Researcher: The binder covers a surface of strands and adjoining loops on a PASTA domain-containing protein from an unclassified Mycolicibacterium.

The target sequence is MKFCAPFAASVLMAGGLLFAGPATAAGDDATETWTMPDVTGKTLAQAQSAIAGLSDDVTFRTVSTDMTGYARPQLSAPSWTVCATAPRPGGTITAKTTVIFGVVRLHSEPC

The starting binder, a helical miniprotein, is SLEEIKEKFLNKARKFFKENPQLKRFQKSVEAGIYKVLDATKDQSDEESLKAGSGFLEMSVDYAFKKIKEEQNQ

The two are predicted to dock like this:
């Protein structure tokens, strides 16, 4: 019966486990980011699909608002055109980002 | 801060409707749009998200004022 294990690992067990917690640098920049696609000129339905397509695992929160100030609800996503977004095209998205689409009526209202 | 962005755009709307009293019927709707964007932004704690929301409001509020004025002139 020969134990060739080094005793150095065993010496740290009583104090080392308490002080050998996770490395402080581990995961500091582990936040995953995505790039906001340019969906301006697309329908709200297309823009929503583009955001949903950024990840198989993360479900991004999105909100749309009527840019005209008439406060019309977006009841049918294919009926609206995206004229502005937050983040801007090329901007950073994280799992906590709420993506905002500024929309107008398709065909009748220009950007 | 979020409160500073809120006051900036609410004051911008108040000024527009003071200068255009014939359009006052749109003031509540425009302000509701401002609050909707602020509400979507409020749960995001980082400064980049606040800047994105502010930049969005700059464009969207100006667009709304232009659109409302075009309705008056047509």
């Amino acid at each position: 019966m020969k134990f060739c294990a080094p005793f150095a690992a065993s010496v740290l067990m009583a104090g080392g486990l308490l002080f050998a917690g996770p490395a402080t640098a581990a995961g500091d920049d582990a936040t995953e980011t995505w790039t906001m696609p340019d969906v301006t000129g697309k329908t709200l339905a297309q823009a929503q699909s583009a955001i949903a397509g950024l990840s198989d695992d993360v479900t991004f929160r999105t909100v749309s608002t009527d840019m005209t100030g008439y406060a019309r609800p977006q009841l049918s996503a294919p009926s609206w055109t995206v004229c502005a977004t937050a983040p801007r095209p090329g901007g950073t998205i994280t799992a906590k980002t709420t993506v905002i689409f500024g929309v107008v009526r398709l065909h009748s209202e220009p950007c | 801060s979020l409160e500073e962005i809120k006051e900036k755009f609410l004051n911008k709307a108040r000024k527009f409707f003071k200068e255009n009293p014939q359009l006052k019927r749109f003031q509540k709707s425009v302000e509701a749009g401002i609050y909707k964007v602020l509400d979507a932004t409020k749960d995001q704690s980082d400064e980049e998200s606040l800047k994105a929301g502010s930049g969005f409001l700059e464009m969207s509020v100006d667009y709304a004022f232009k659109k409302i004025k075009e309705e008056q002139n047509q």

Modeller: Every structure and outcome here is computed, and none rests on a binding measurement.

Researcher: The first candidate changes S to R at position 60, where the binder's third helix touches target M67.

Modeller: Predicted binding is reduced, so the starting design remains the incumbent. R60 keeps that contact and adds hydrogen bonds to target T65 and the D66 backbone. The contacts don't explain the decline.

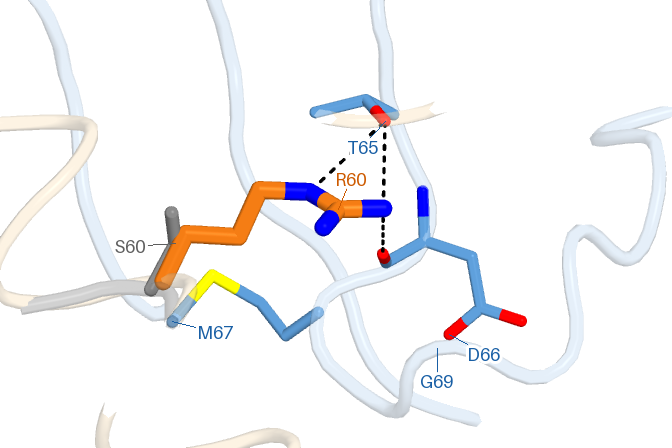
S to R at position 60 (old side chain gray, new orange), with target T65, D66, M67 and G69 in blue. In every panel, a dashed line is a polar contact in that particular model; some don't hold up in repeat predictions, and the text doesn't count them.

Researcher: What about D to E at position 43, S to E at 45 and K to R at 66? None has a steady target contact.

Modeller: Predicted binding is essentially unchanged, and the incumbent stays. Only E43 reaches the target, forming a salt bridge with R61 that brings no evident net gain.

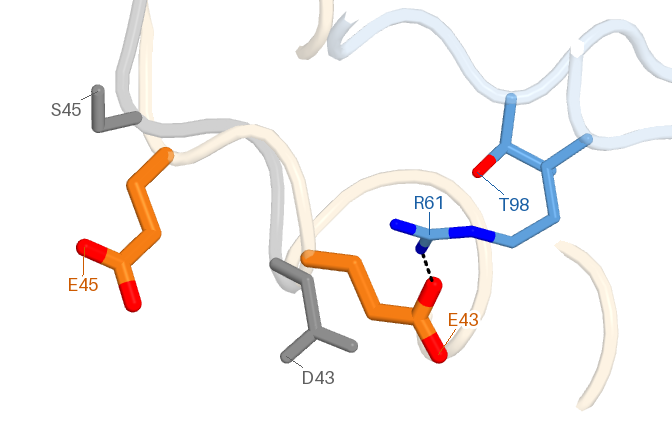
D to E at position 43 and S to E at 45, with target R61 and T98.

Researcher: Next are S to T at position 60, against target M67, and E to K at 71, which packs and hydrogen-bonds with target Y70.

Modeller: The modelled interface improves, and both mutations carry forward. T60 and K71 keep the packing, though the hydrogen bond goes. Threonine's extra methyl may suit methionine, but neither mutation can be credited alone.

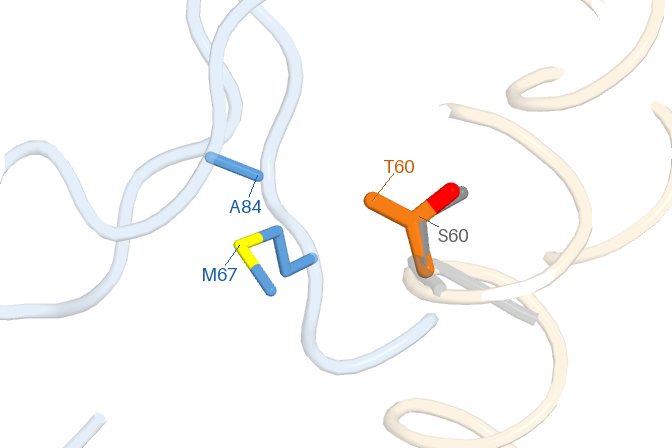
S to T at position 60, with target M67 and A84.

Researcher: Now V to T at position 37, A to D at 40 and E to D at 48. V37 and A40 rest on target I100, A40 also on T98, while E48 grazes T92.

Modeller: This candidate is predicted to bind worse and is dropped. D40 pairs with target R61, but packing on I100 fades and D48 has no steady partner. Polar groups may be poor company for that isoleucine.

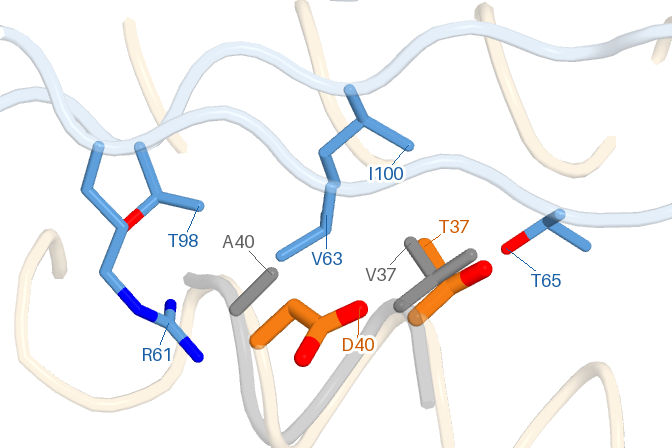
A to D at position 40 and V to T at 37, with target R61, V63, T98 and I100.

Researcher: And Q to L at position 44? This loop residue touches target K96 and T97 and hydrogen-bonds to the T98 backbone.

Modeller: That is predicted to boost binding, giving a new incumbent. L44 lies against target R61 and K96. The binder shifts, and its S29 touches target G69 and hydrogen-bonds to the Y70 and A71 backbones. The gain may reflect this overall fit as much as the leucine's own packing.

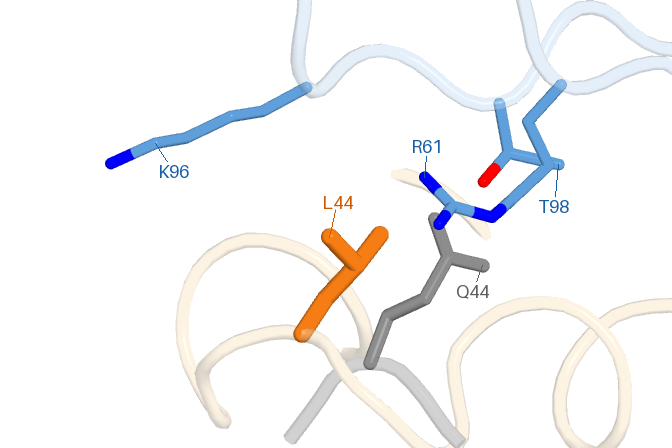
Q to L at position 44, with target R61, K96 and T98, the earlier binder overlaid on the new pose.

Researcher: Take D to Y at position 43 and E to Y at 48. D43 now forms a salt bridge with target R61, and E48 lies against K96.

Modeller: The modelled interface deteriorates sharply, so neither is kept. The tyrosines barely reach the target, the pose shifts, and binder S29 loses those loop contacts. Removing acids beside basic target residues is a plausible cause.

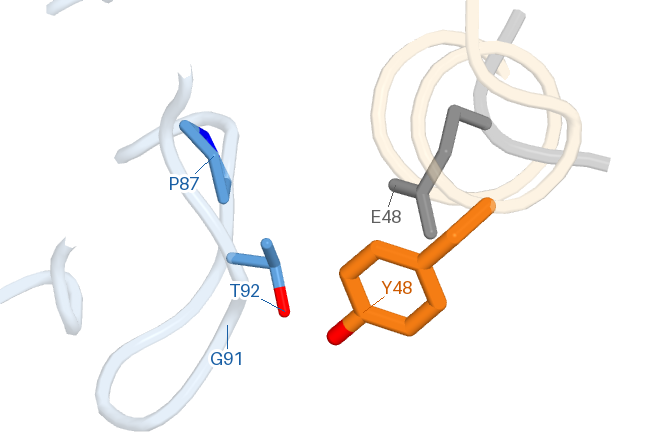
E to Y at position 48, with target P87, G91 and T92, the binders overlaid.

Researcher: What of A to F at position 32, A to E at 40 and L to Q at 44? A32 grazes target A71, A40 makes a backbone hydrogen bond to R61, and L44 touches R61 and K96.

Modeller: Predicted binding holds level, and the incumbent stands. F32 packs against target A71, E40 against V63 and T98, and Q44 against R61 while bonding to the K96 backbone. Leucine is apparently dispensable in this combination.

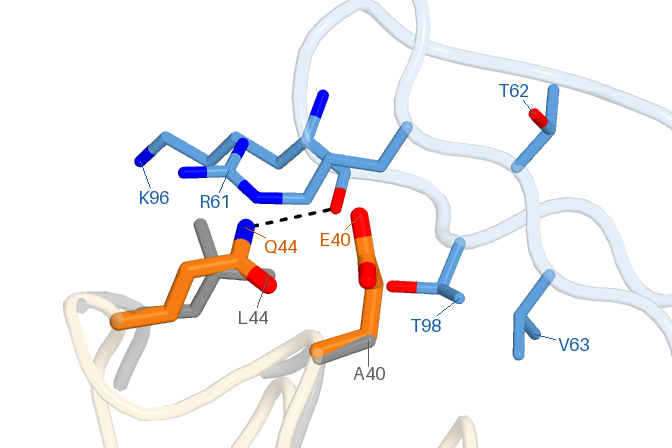
A to E at position 40 and L to Q at 44, with target R61, V63, K96 and T98.

Researcher: Then R to Q at position 25, which brushes target G69, and E to R at 48, beside target K96.

Modeller: The pair is predicted to diminish binding and is set aside. Q25 has no steady contact, R48 only skims target T92, and the shifted binder loses its S29 contacts. Reversing the charge near a lysine may contribute.

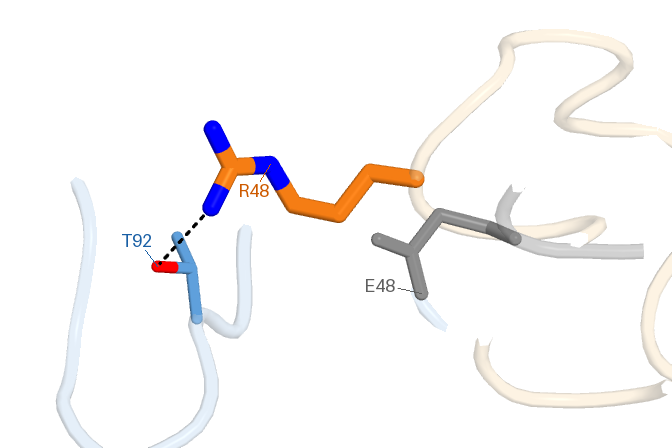
E to R at position 48, with target T92, the binders overlaid.

Researcher: How about F to Y at position 26 and V to I at 37, which touch target T68 and I100 respectively?

Modeller: Predicted binding is greatly reduced, and the incumbent remains. Y26 meets target Y70, I37 meets T65, and binder S29 leaves its partners as the pose changes. The second helix may have little room for added bulk at one or both sites.

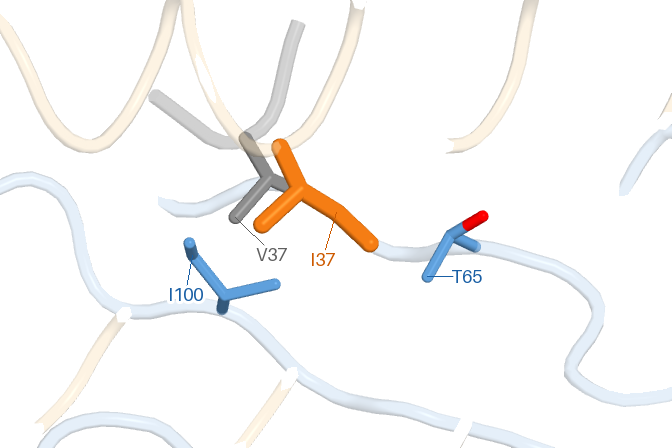
V to I at position 37, with target T65 and I100, the binders overlaid.

Researcher: Consider M to L at position 59 and K to R at 66. M59 covers target M67, A84, T85, A86, I100 and G102, while K66 grazes C111.

Modeller: The modelled interface is about as good, so neither is adopted. L59 retains target A84 through A86 and I100, and R66 bonds to the C111 backbone. This largely nonpolar patch seems to accept either hydrophobic side chain.

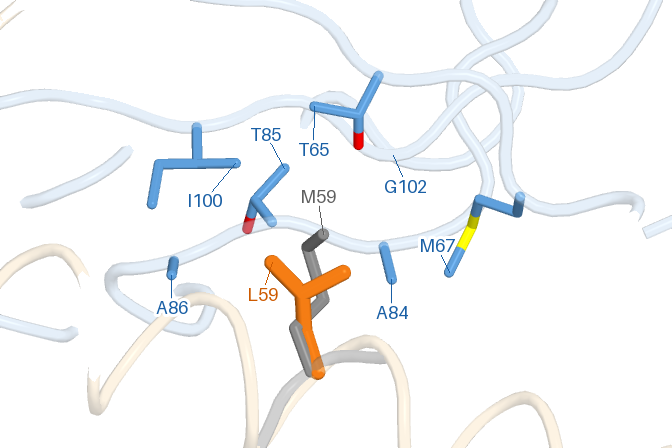
M to L at position 59, with target M67, A84, A86, I100 and G102.

Researcher: What about E to D at position 48 alone, against target K96?

Modeller: It is predicted to bind far worse and is discarded. D48 has no steady contact, and the binder shifts, losing its S29 interactions. Aspartate keeps the charge but is one carbon shorter, so reach probably matters.

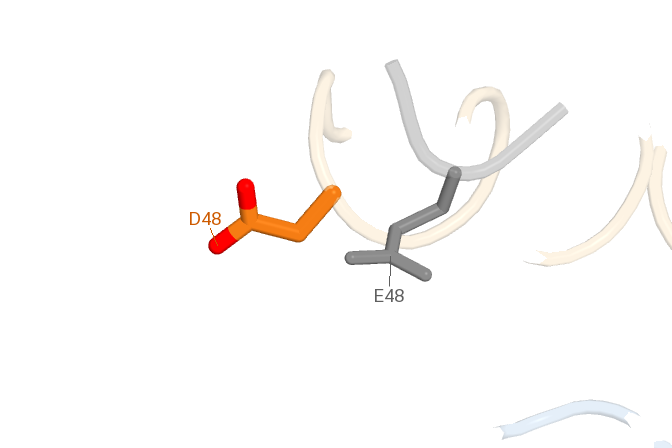
E to D at position 48, the binders overlaid, with no target residue near enough to draw.

Researcher: Now D to E at position 43, the partner of target R61, and K to A at 66, just touching target C111.

Modeller: Predicted binding is reduced, leaving the incumbent in place. E43 loses the salt bridge, A66 has no steady partner, and the pose shifts. E43 was tolerated earlier, so any preference for aspartate probably depends on the pose.

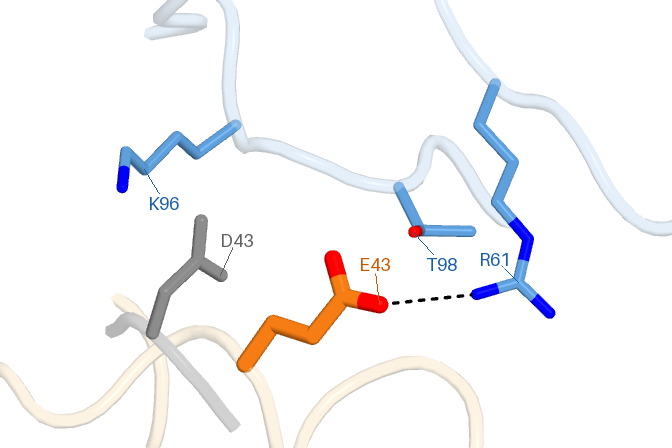
D to E at position 43, with target R61, K96 and T98, the binders overlaid.

Researcher: Take Y to W at position 63, K to H at 67 and E to T at 70. Y63 touches target M67, K67 bonds to the C111 backbone, and E70 grazes C111.

Modeller: The modelled interface deteriorates, and none is retained. W63 still meets target M67, but binder M59 no longer does. H67 and T70 make little or no contact, perhaps being too short to hold the target's terminus.

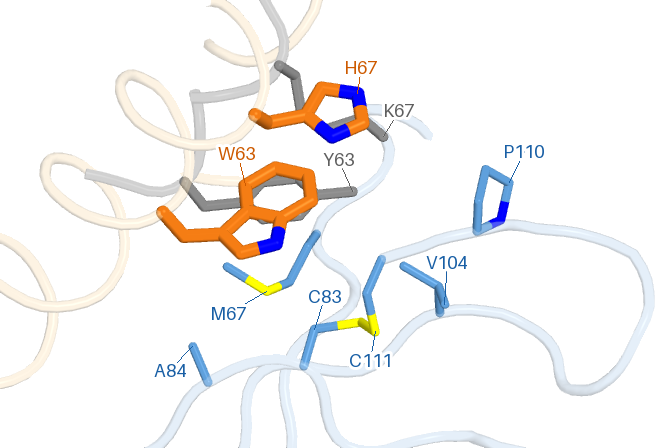
Y to W at position 63 and K to H at 67, with target M67, V104, P110 and C111.

Researcher: And L to A at position 44, E to G at 48 and F to Y at 56? L44 touches target R61 and K96, E48 touches K96, and F56 covers T65 and I100.

Modeller: Together they are predicted to diminish binding greatly, so the incumbent stays. In a shifted pose, Y56 packs broadly and bonds to target T65, but A44 and G48 make little or no contact. Lost packing around target K96 may outweigh the additions.

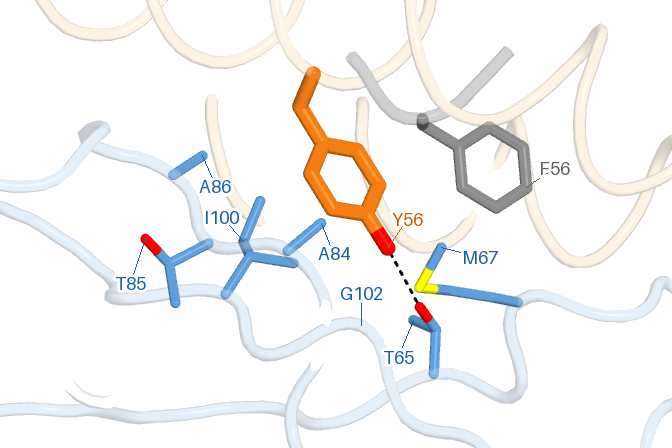
F to Y at position 56, with target T65, A84, A86 and I100, the binders overlaid.

Researcher: What of S to E at position 29, against the target's G69 to A71 loop, and L to V at 44, against R61 and K96?

Modeller: Predicted binding is much reduced, and both are dropped. E29 touches only target A71, V44 only K96, and binder K36 loses target V63 and Q74 as the pose moves. Glutamate may crowd the loop, or valine may lack reach.

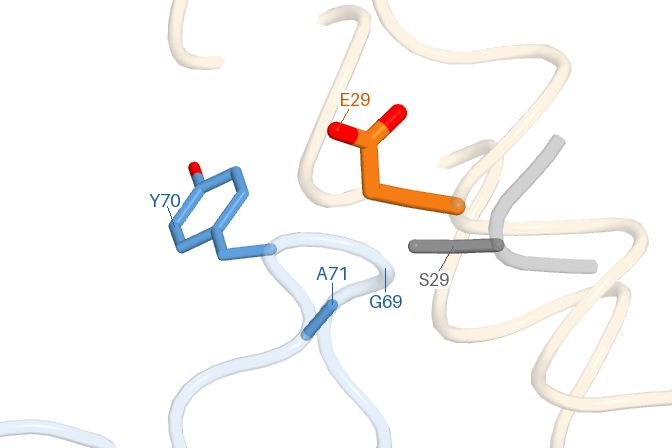
S to E at position 29, with target G69, Y70 and A71, the binders overlaid.

Researcher: Then R to Y at position 25, A to D at 32 and T to R at 60. These barely reach target G69, A71 and M67 respectively.

Modeller: Predicted binding is improved, and all carry forward. Y25 lies on target T68 and G69, bonding to the G69 backbone, and D32 touches A71. R60 packs on target M67 and bonds to the D66 and M67 backbones. Together these may outweigh the bonds binder S29 loses to Y70 and A71. R60 alone was unfavorable earlier, so context probably matters.

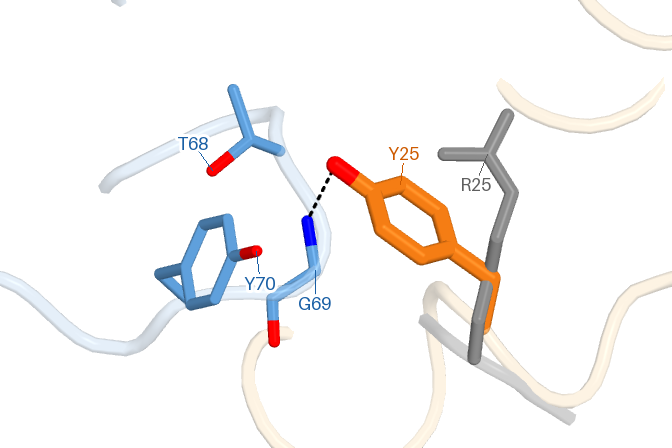
R to Y at position 25, with target T68, G69 and Y70.

Researcher: Which design is best overall?

Modeller: That last candidate, which is predicted to bind far better than the start. It differs by Y25, D32, L44, R60 and K71.

Its sequence is SLEEIKEKFLNKARKFFKENPQLKYFQKSVEDGIYKVLDATKDLSDEESLKAGSGFLEMRVDYAFKKIKEKQNQ

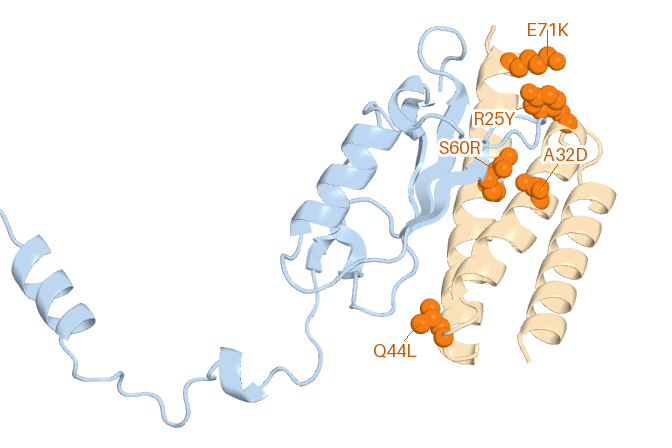
The final complex, target pale blue and binder pale orange, with changed side chains as orange spheres.

Researcher: What does this target want from a binder?

Modeller: The predictions favor hydrophobic side chains at binder positions 37, 56 and 59, over target I100 and its neighboring strands. Along the target's D66 to A71 stretch, they favor backbone hydrogen bonds from binder Y25, S29 and R60. Elsewhere, binder K36 bonds to target S64 and Q74, K67 reaches C111, and E58 and D62 pair with R88.

Near target R61 and K96, the clearest single-position evidence supports leucine at binder position 44 and glutamate at 48. The predictions argue against shortening that glutamate and, less certainly because those mutations came in groups, against removing the acid at 43, shrinking 44 or enlarging 26, 29 or 37.